Side-chain swaps in a nanobody designed against an Alteromonas YqcC family protein

The target was a YqcC family protein from Alteromonas, or possibly one domain of it. Its site combined a helical surface with an adjoining loop and presented hydrophobic, acidic and basic side chains.

Target sequence: MVNQVYQDMASAIETLVLLMDNEGLWPSTNSTDAEPSETALRSQVPFALDTMGFESWLAYVFIPKMKHILSAQMPIPSMSITPAAEQYFTQAPPAILDQLKTIDGLSSKANLNE

Starting nanobody (VHH) sequence: DVQLQASGGGSVQAGGSLRLSCVASQNLSLFTFMGWYRQVPGSQRERVALIRGRRTDLAGSVEGRFTISRDNAKNSIYLQMNNLKPEDSAVYYCRAFFLGYYWGQGTQVTVSS

Folding the sequences together gives this model.
């Protein structure tokens, strides 16, 4: 059960990466935040919205953190990133939004057993 | 923690070729990007080539002469440098992003006329 949720989340993160890559968003090449500074990466604002776009936060903060959590078998955090994506991800591709909903659902499932 | 080990530098005459290698301590699939940068003394490091997902980007000054590639099974990226010029002389560094930026140690490339 726990291993299945980790496998499902790992697969969901890999799918998110492929979807973003297909859209030119892994990472995006068309902004001043294409290579965020160390200071930008340490933002204390939710989703780093003060220093980078939402798609850059996914590529440089969220996905790397999730890959680390999964590879180190650390507890999967409870998360709800889809509402923020709907508000801040300008012209987000629908398939990416659907994938974020899947990821949110997996995080909820992972935390029901704690 | 990520460690990057660059190698393959050396001295060649103009028109020659070198292949730089960078071995990562982690699966390459973890990295948002990897790439090569170079630095001459007194200058900032400049980007030479990047791999981002399935995309590669080369600096204009090396386009047509250099190729960046990777071998996921060996956790390695490569910089094939052909038709080398004296202005390509620099210390070459590999770089990667995973939860922050990581640099390999430099490998010296010297091109004599």

None of these binders was made or assayed, and all structures and binding effects are predictions. Residues are numbered sequentially along each chain, not by an antibody scheme. Every swap was in the binder's antigen-binding loops (CDRs), and each variant was compared with the parent, the best design up to that point.

Variant 1. Tyr101 in CDR3 was swapped to Ser. The tyrosine had rested on target Pro36 and Leu41 and hydrogen-bonded to the Pro36 backbone. Predicted binding was greatly reduced, and no reliable pose emerged. Serine keeps a hydroxyl but probably lacked the reach and surface to replace the ring.

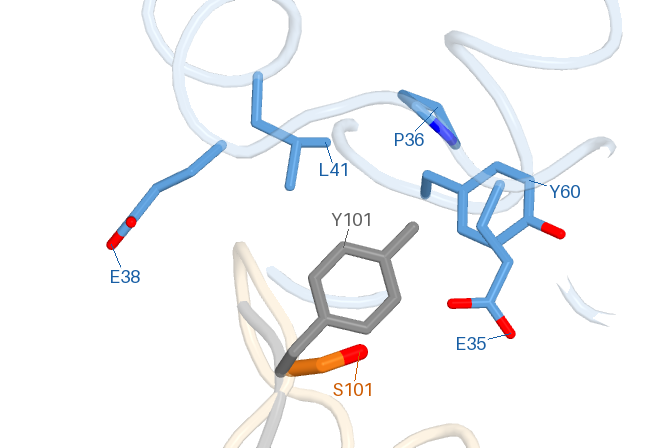
Binder Tyr101 to Ser near target Pro36 and Leu41, with the old side chain gray, the new one orange and target residues blue. Dashes in these pictures mark polar contacts in a single prediction; the text goes by what most predictions agree on, which may be fewer bonds.

Variant 2. Two swaps were combined, Thr32 to Tyr in CDR1 and Tyr101 to Phe. The threonine had nestled among target Trp26, Pro27, Ala59 and Tyr60, hydrogen-bonding to the Ala59 backbone. The pair underperformed badly in silico and could not be placed with confidence. Crowding at position 32 or loss of the hydroxyl at 101 could each have been responsible.

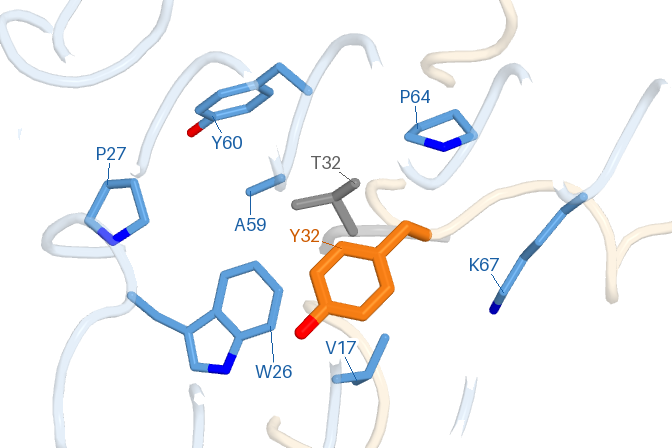
Binder Thr32 to Tyr, with target Trp26, Pro27, Ala59 and Tyr60.

Variant 3. In CDR2, Arg52 went to Tyr and Arg54 to Trp. The former had lain against target Pro27, and the latter had made a backbone hydrogen bond with target Asp21. Predicted binding fell sharply, leaving the pose uncertain. Replacing flexible cations with bulky rings may have suited this partly acidic surface poorly.

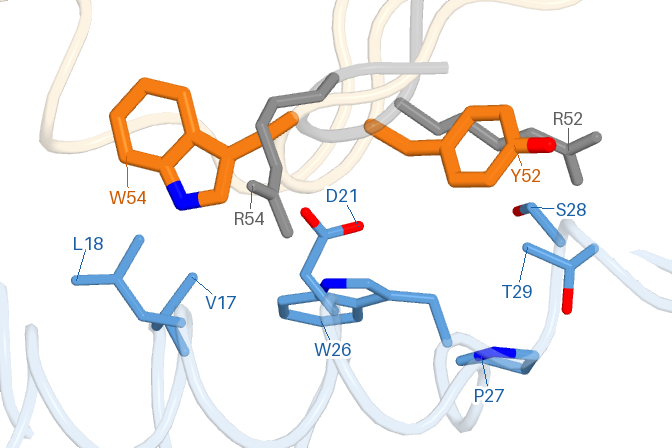
Binder Arg52 to Tyr and Arg54 to Trp, with target Asp21, Trp26 and Pro27.

Variant 4. Thr32, in its niche between target Trp26 and Tyr60, was swapped to Ser alone. This variant fell far short of the parent in silico, with no dependable pose. Serine lacks only a methyl group, which suggested that threonine's packing or its branched shape mattered here.

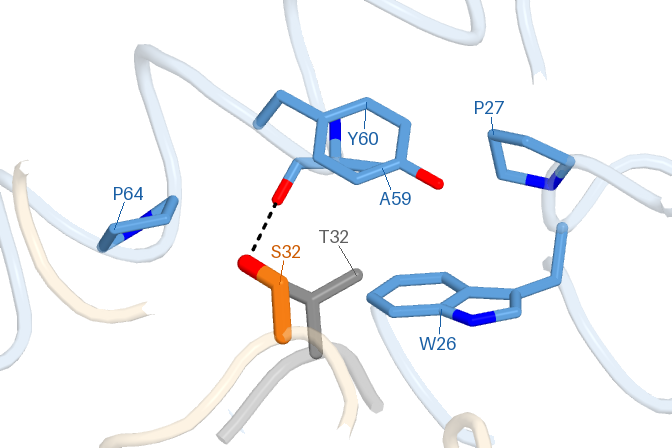
Binder Thr32 to Ser, with target Trp26, Pro27, Ala59 and Tyr60.

Variant 5. Gly53 to Val in CDR2 was paired with Tyr101 to His. The glycine had only grazed target Asp21 and Trp26, while the tyrosine had covered target Pro36 and Leu41. Predicted binding was improved, and this variant became the parent. Val53 packed against target Val17, Asp21 and Trp26, plausibly filling vacant space. His101 kept the hydrogen bond to the Pro36 backbone and leaned on target Glu35. Binder Thr32 and Arg52 gained contacts with Trp26, although binder Arg47 lost its salt bridge to Glu35. Neither swap was tried alone.

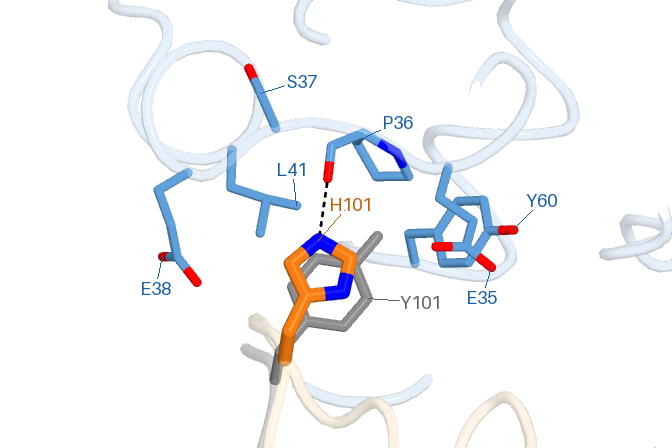
Binder Tyr101 to His, with target Glu35, Pro36 and Leu41.

Variant 6. Arg52 was swapped to Phe and Val53 to Glu. The arginine had hydrogen-bonded to the backbone of target Trp26 and Pro27, and the valine had sat on target Val17, Asp21 and Trp26. Predicted binding was much reduced. The pose shifted, and Phe52 merely rested on Pro27. Glu53 formed a salt bridge with target Lys67 but approached the like charge of target Glu14. Lost hydrogen bonds, lost packing and repulsion probably outweighed the new ion pair.

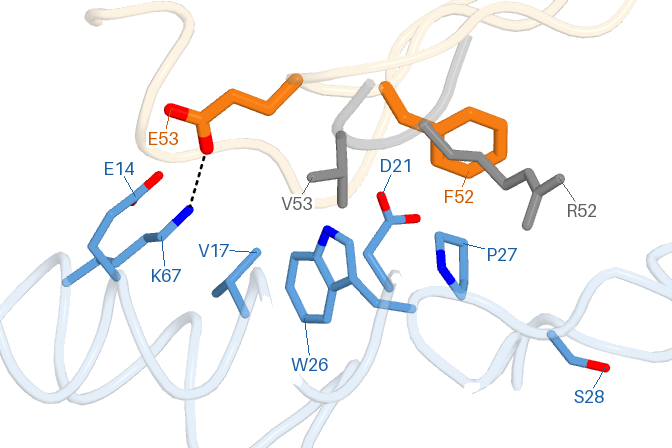
Binder Arg52 to Phe and Val53 to Glu, with target Glu14, Trp26, Pro27 and Lys67.

Variant 7. Asp57 in CDR2, which had scarcely reached target Asn30, was swapped to Glu. The variant outperformed the parent in silico and replaced it. Glu57 lay along target Ser28 and Thr29, hydrogen-bonding to both the backbone and side chain of Thr29, while binder Arg52 stopped packing against Trp26. The charge was the same, so the extra methylene probably brought the carboxylate within range of this polar loop.

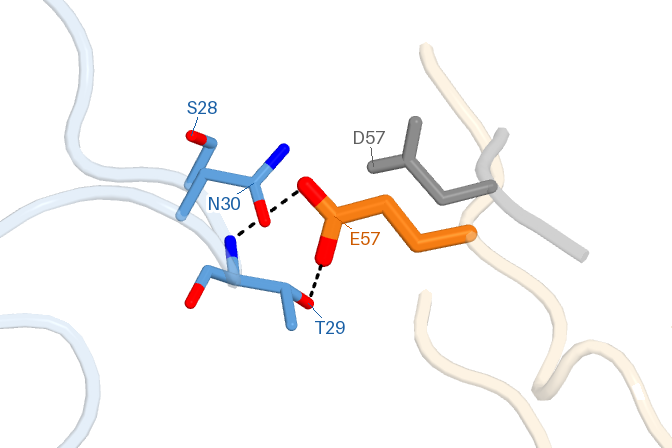
Binder Asp57 to Glu, with target Ser28, Thr29 and Asn30.

Variant 8. CDR1 received Ser29 to Ala and Phe33 to Leu. The serine had made a backbone hydrogen bond with target Lys67, and the phenylalanine had packed against target Tyr60. A large reduction in predicted binding followed. Ala29 kept the bond, but Leu33 contacted target Glu35 instead of Tyr60. Binder Tyr37 lost its bond to Glu35, and Glu57 lost part of its hold on the loop. The missing aromatic contact was the likelier cause, though it was not isolated.

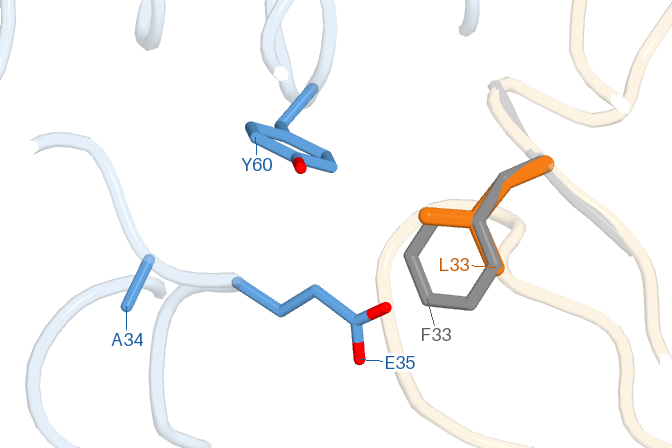
Binder Phe33 to Leu, with target Ala34, Glu35 and Tyr60.

Variant 9. Leu30 in CDR1, which had leaned on target Lys67, was swapped to Tyr. Predicted binding was essentially unchanged, and the parent was retained. Tyr30 kept that contact and also reached target Ser71, but the added surface apparently contributed little.

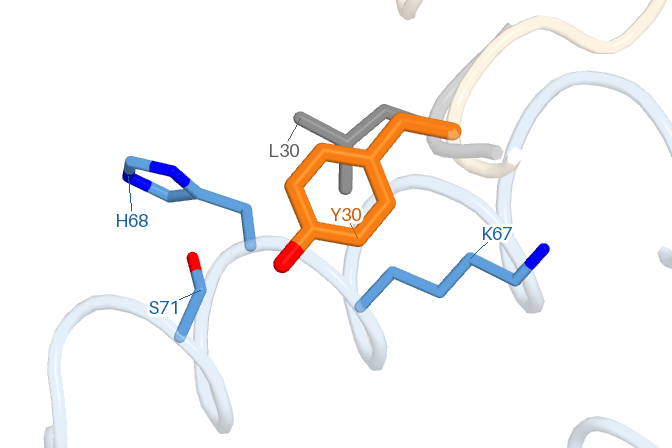
Binder Leu30 to Tyr, with target Lys67, His68 and Ser71.

Variant 10. In CDR3, Gly100 went to Asn and His101 back to Tyr. The glycine had brushed target Glu38 and Leu41, and the histidine had hydrogen-bonded to the target Pro36 backbone. Predicted binding improved, and both swaps were carried forward. Tyr101 kept the bond and packed against target Glu35, Pro36 and Leu41, whereas Asn100 only skimmed target Arg42. Binder Leu99 regained contact with target His68. The larger ring offered the simplest explanation, but a contribution from Asn100 could not be excluded.

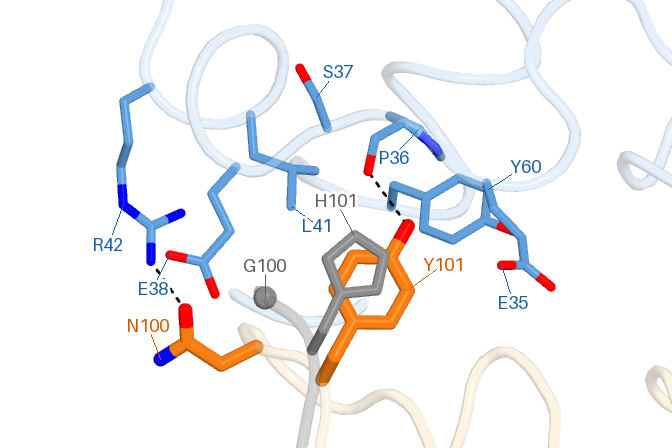
Binder His101 to Tyr and Gly100 to Asn, with target Glu35, Pro36, Leu41 and Arg42.

Variant 11. Leu58 in CDR2, which had no persistent contact with the target, was swapped to Tyr. The variant was about level with the parent in silico and was not kept. Tyr58 also stayed clear of the target, consistent with a position outside the interface.

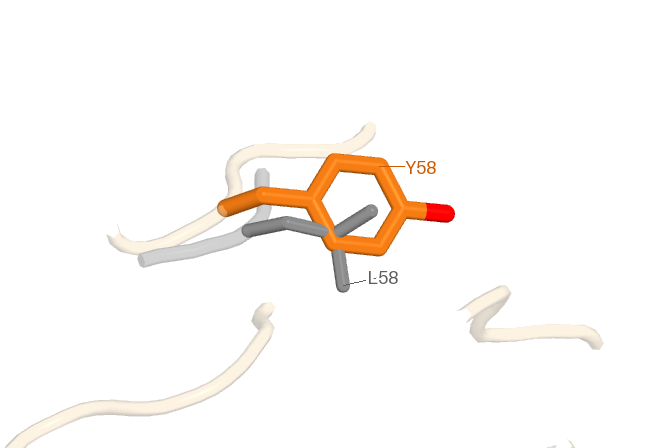
Binder Leu58 to Tyr, with no target residue close enough to be drawn.

Variant 12. Tyr101, again spanning target Glu35, Pro36 and Leu41, was swapped to Leu. Predicted binding dropped steeply. Leu101 made only glancing contact with Pro36 and no hydrogen bond. Hydrophobicity alone appeared insufficient, since both tyrosine and histidine had offered a flat ring bearing a hydrogen-bond donor.

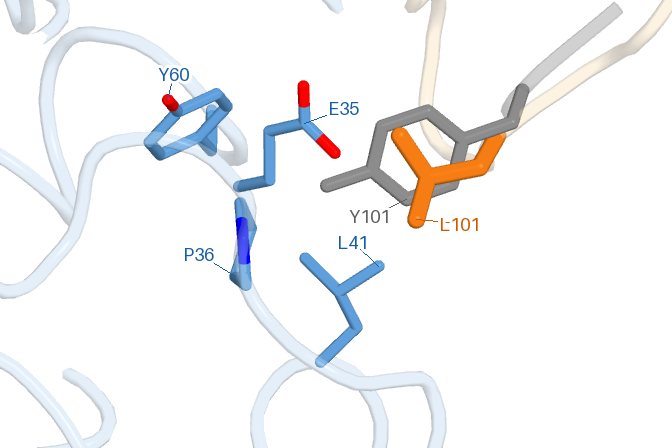
Binder Tyr101 to Leu, with target Glu35, Pro36, Leu41 and Tyr60.

Variant 13. Arg54 to Tyr was combined with Phe97 to Val in CDR3. The arginine had packed against target Leu18, paired with Asp21 and hydrogen-bonded to Asn22, while the phenylalanine had bridged target Leu41 and Tyr60. The combination underperformed by a wide margin in silico. Tyr54 kept Leu18 and bonded to target Glu14 but gave up the salt bridge, and Val97 reached only Tyr60. Binder Arg52 and Tyr37 also lost contacts. Either the missing charge or the smaller side chain could have caused the decline.

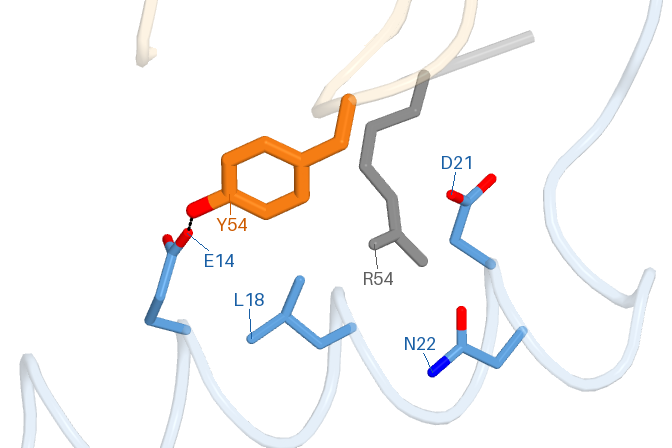
Binder Arg54 to Tyr, with target Glu14, Leu18, Asp21 and Asn22.

Variant 14. Thr32 was swapped to Leu and Val53 to Phe. Both had touched target Trp26, with the threonine also anchored to target Ala59 and Tyr60. Predicted binding was strongly reduced. Leu32 contacted Trp26 and target Lys67 but lost the hydrogen bonds and the anchorage, while Phe53 kept valine's partners and added target Leu18. The extra packing probably could not make up for threonine's close polar fit, although Phe53 may also have been too large.

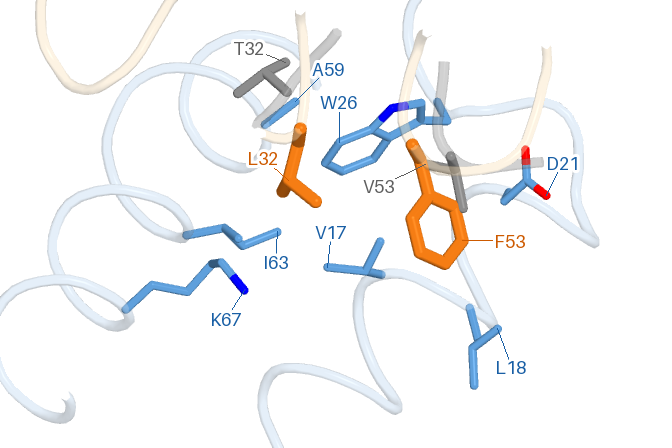
Binder Thr32 to Leu and Val53 to Phe, with target Val17, Leu18, Trp26, Ala59 and Lys67.

Variant 15. Arg52 went to Lys and Glu57 to Ser. The arginine had packed along target Pro27 and Ser28 and hydrogen-bonded to the Pro27 backbone and to Tyr60, and the glutamate had held target Thr29. In silico, the variant markedly underperformed. Lys52 kept the Pro27 bond and touched Trp26 but lost Tyr60, and Ser57 hardly reached Thr29. Lysine's fewer donors and serine's shortness were both plausible causes.

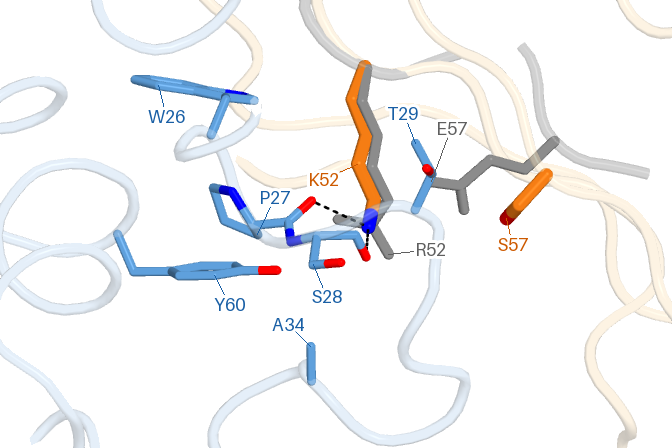
Binder Arg52 to Lys and Glu57 to Ser, with target Trp26, Pro27, Thr29 and Tyr60.

Variant 16. Glu57 to Tyr was paired with Leu99 to Phe in CDR3. The glutamate had bonded to target Thr29, and the leucine had lain against target Pro64, Lys65 and His68. Predicted binding was severely reduced, and no credible pose was found. The rings may have disrupted the loop bonds or crowded the helix, but there were no contacts to distinguish these possibilities.

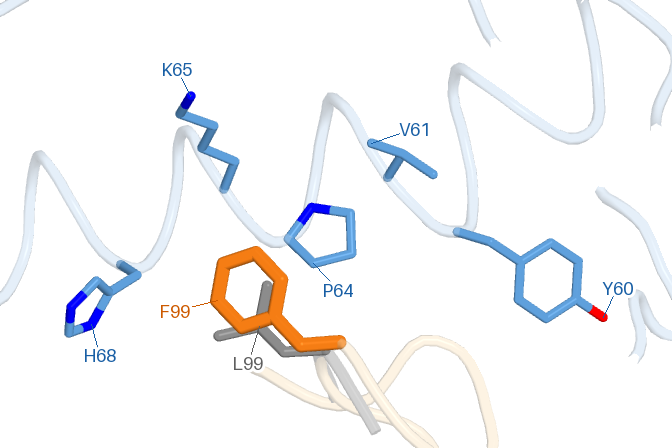
Binder Leu99 to Phe, with target Pro64, Lys65 and His68.

Variant 17. Arg52, linking target Pro27, Ser28 and Tyr60, was swapped to Thr alone. The result was a large loss of predicted binding. Thr52 touched only target Trp26, while binder Thr32 lost Tyr60 and binder Val53 lost Val17 and Asp21. Arginine's long, hydrogen-bonding side chain therefore seemed to help seat its neighbours too.

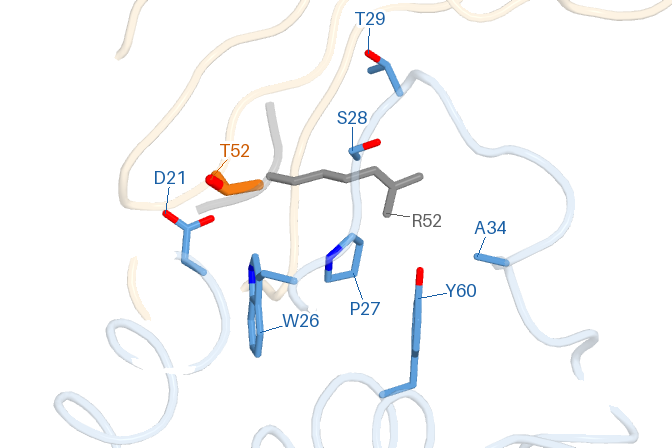
Binder Arg52 to Thr, with target Trp26, Pro27, Ser28 and Tyr60.

Variant 18. Arg52 was swapped to Glu and Tyr101 to Lys, replacing residues bonded to the backbones of target Pro27 and Pro36, respectively. The variant greatly underperformed in silico, and its placement was unresolved. Glutamate cannot supply arginine's donors and lysine has no ring, so either swap could have sufficed.

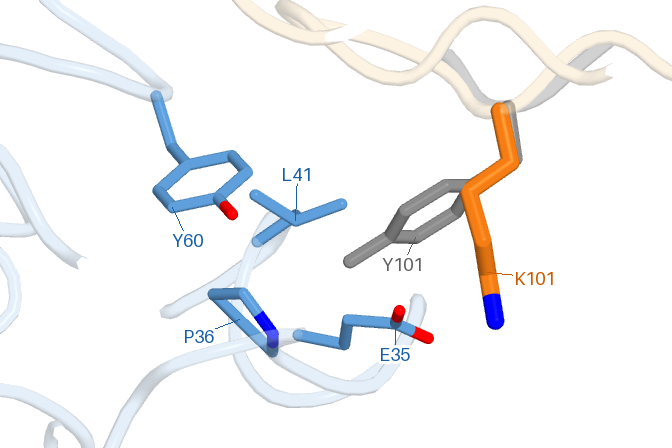
Binder Tyr101 to Lys, laid onto the parent's pose, with target Glu35, Pro36 and Leu41.

Variant 19. Asn100 went back to Gly and Tyr101 to Glu. The asparagine had been marginally close to target Arg42, and the tyrosine had packed against target Glu35, Pro36 and Leu41. Predicted binding was far lower, with no trustworthy pose. Because earlier parents had tolerated Gly100, the likelier cause was replacing the ring with a negative charge beside Glu35.

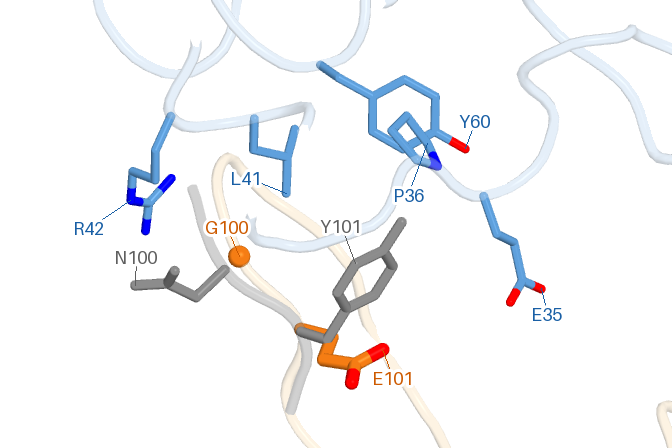
Binder Tyr101 to Glu and Asn100 to Gly, laid onto the parent's pose, with target Glu35, Pro36, Leu41 and Arg42.

The best design was variant 10, which far outperformed the starting nanobody in silico and had a confidently predicted interface. Its net swaps were Gly53 to Val, Asp57 to Glu and Gly100 to Asn.

Final sequence: DVQLQASGGGSVQAGGSLRLSCVASQNLSLFTFMGWYRQVPGSQRERVALIRVRRTELAGSVEGRFTISRDNAKNSIYLQMNNLKPEDSAVYYCRAFFLNYYWGQGTQVTVSS

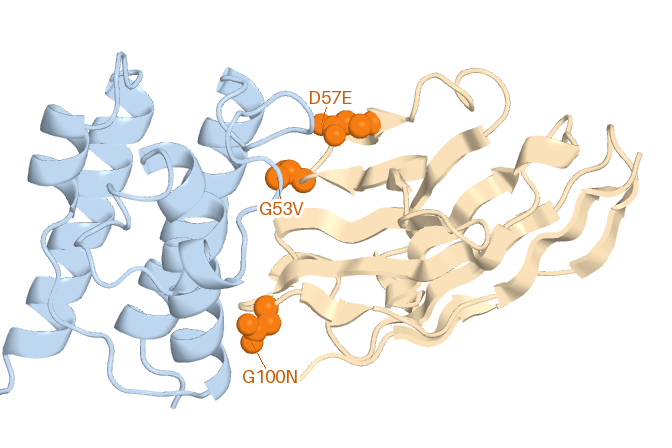
The final complex, with the target pale blue, the binder pale orange and side chains differing from the start as orange spheres.

For this target, the predictions most clearly favored four binder residues, each supported by single swaps. These were a small, branched, polar Thr32 between target Trp26 and Tyr60, a long hydrogen-bond donor in Arg52 along target Pro27, a Glu57 long enough to reach target Thr29, and a ring with a donor at position 101, preferably Tyr, over target Pro36 and Leu41.

With less direct support, they favored a compact hydrophobe such as Val53 against target Val17 and Trp26, aromatic Phe33 and Phe97 against target Tyr60, and Phe98 and Leu99 against target Pro64 and His68. The acidic residues were met by positive charge, target Asp21 by binder Arg54 and Arg55, and target Glu35 by binder Arg47 and Arg95. Binder positions 30 and 58 accepted tyrosine without predicted gain. The predictions argued against shortening the anchoring side chains or replacing the ring at 101 with an aliphatic group and, from paired swaps only, against added bulk at 32, acidic residues at 53 or 101, and trading hydrogen bonds or salt bridges for larger rings.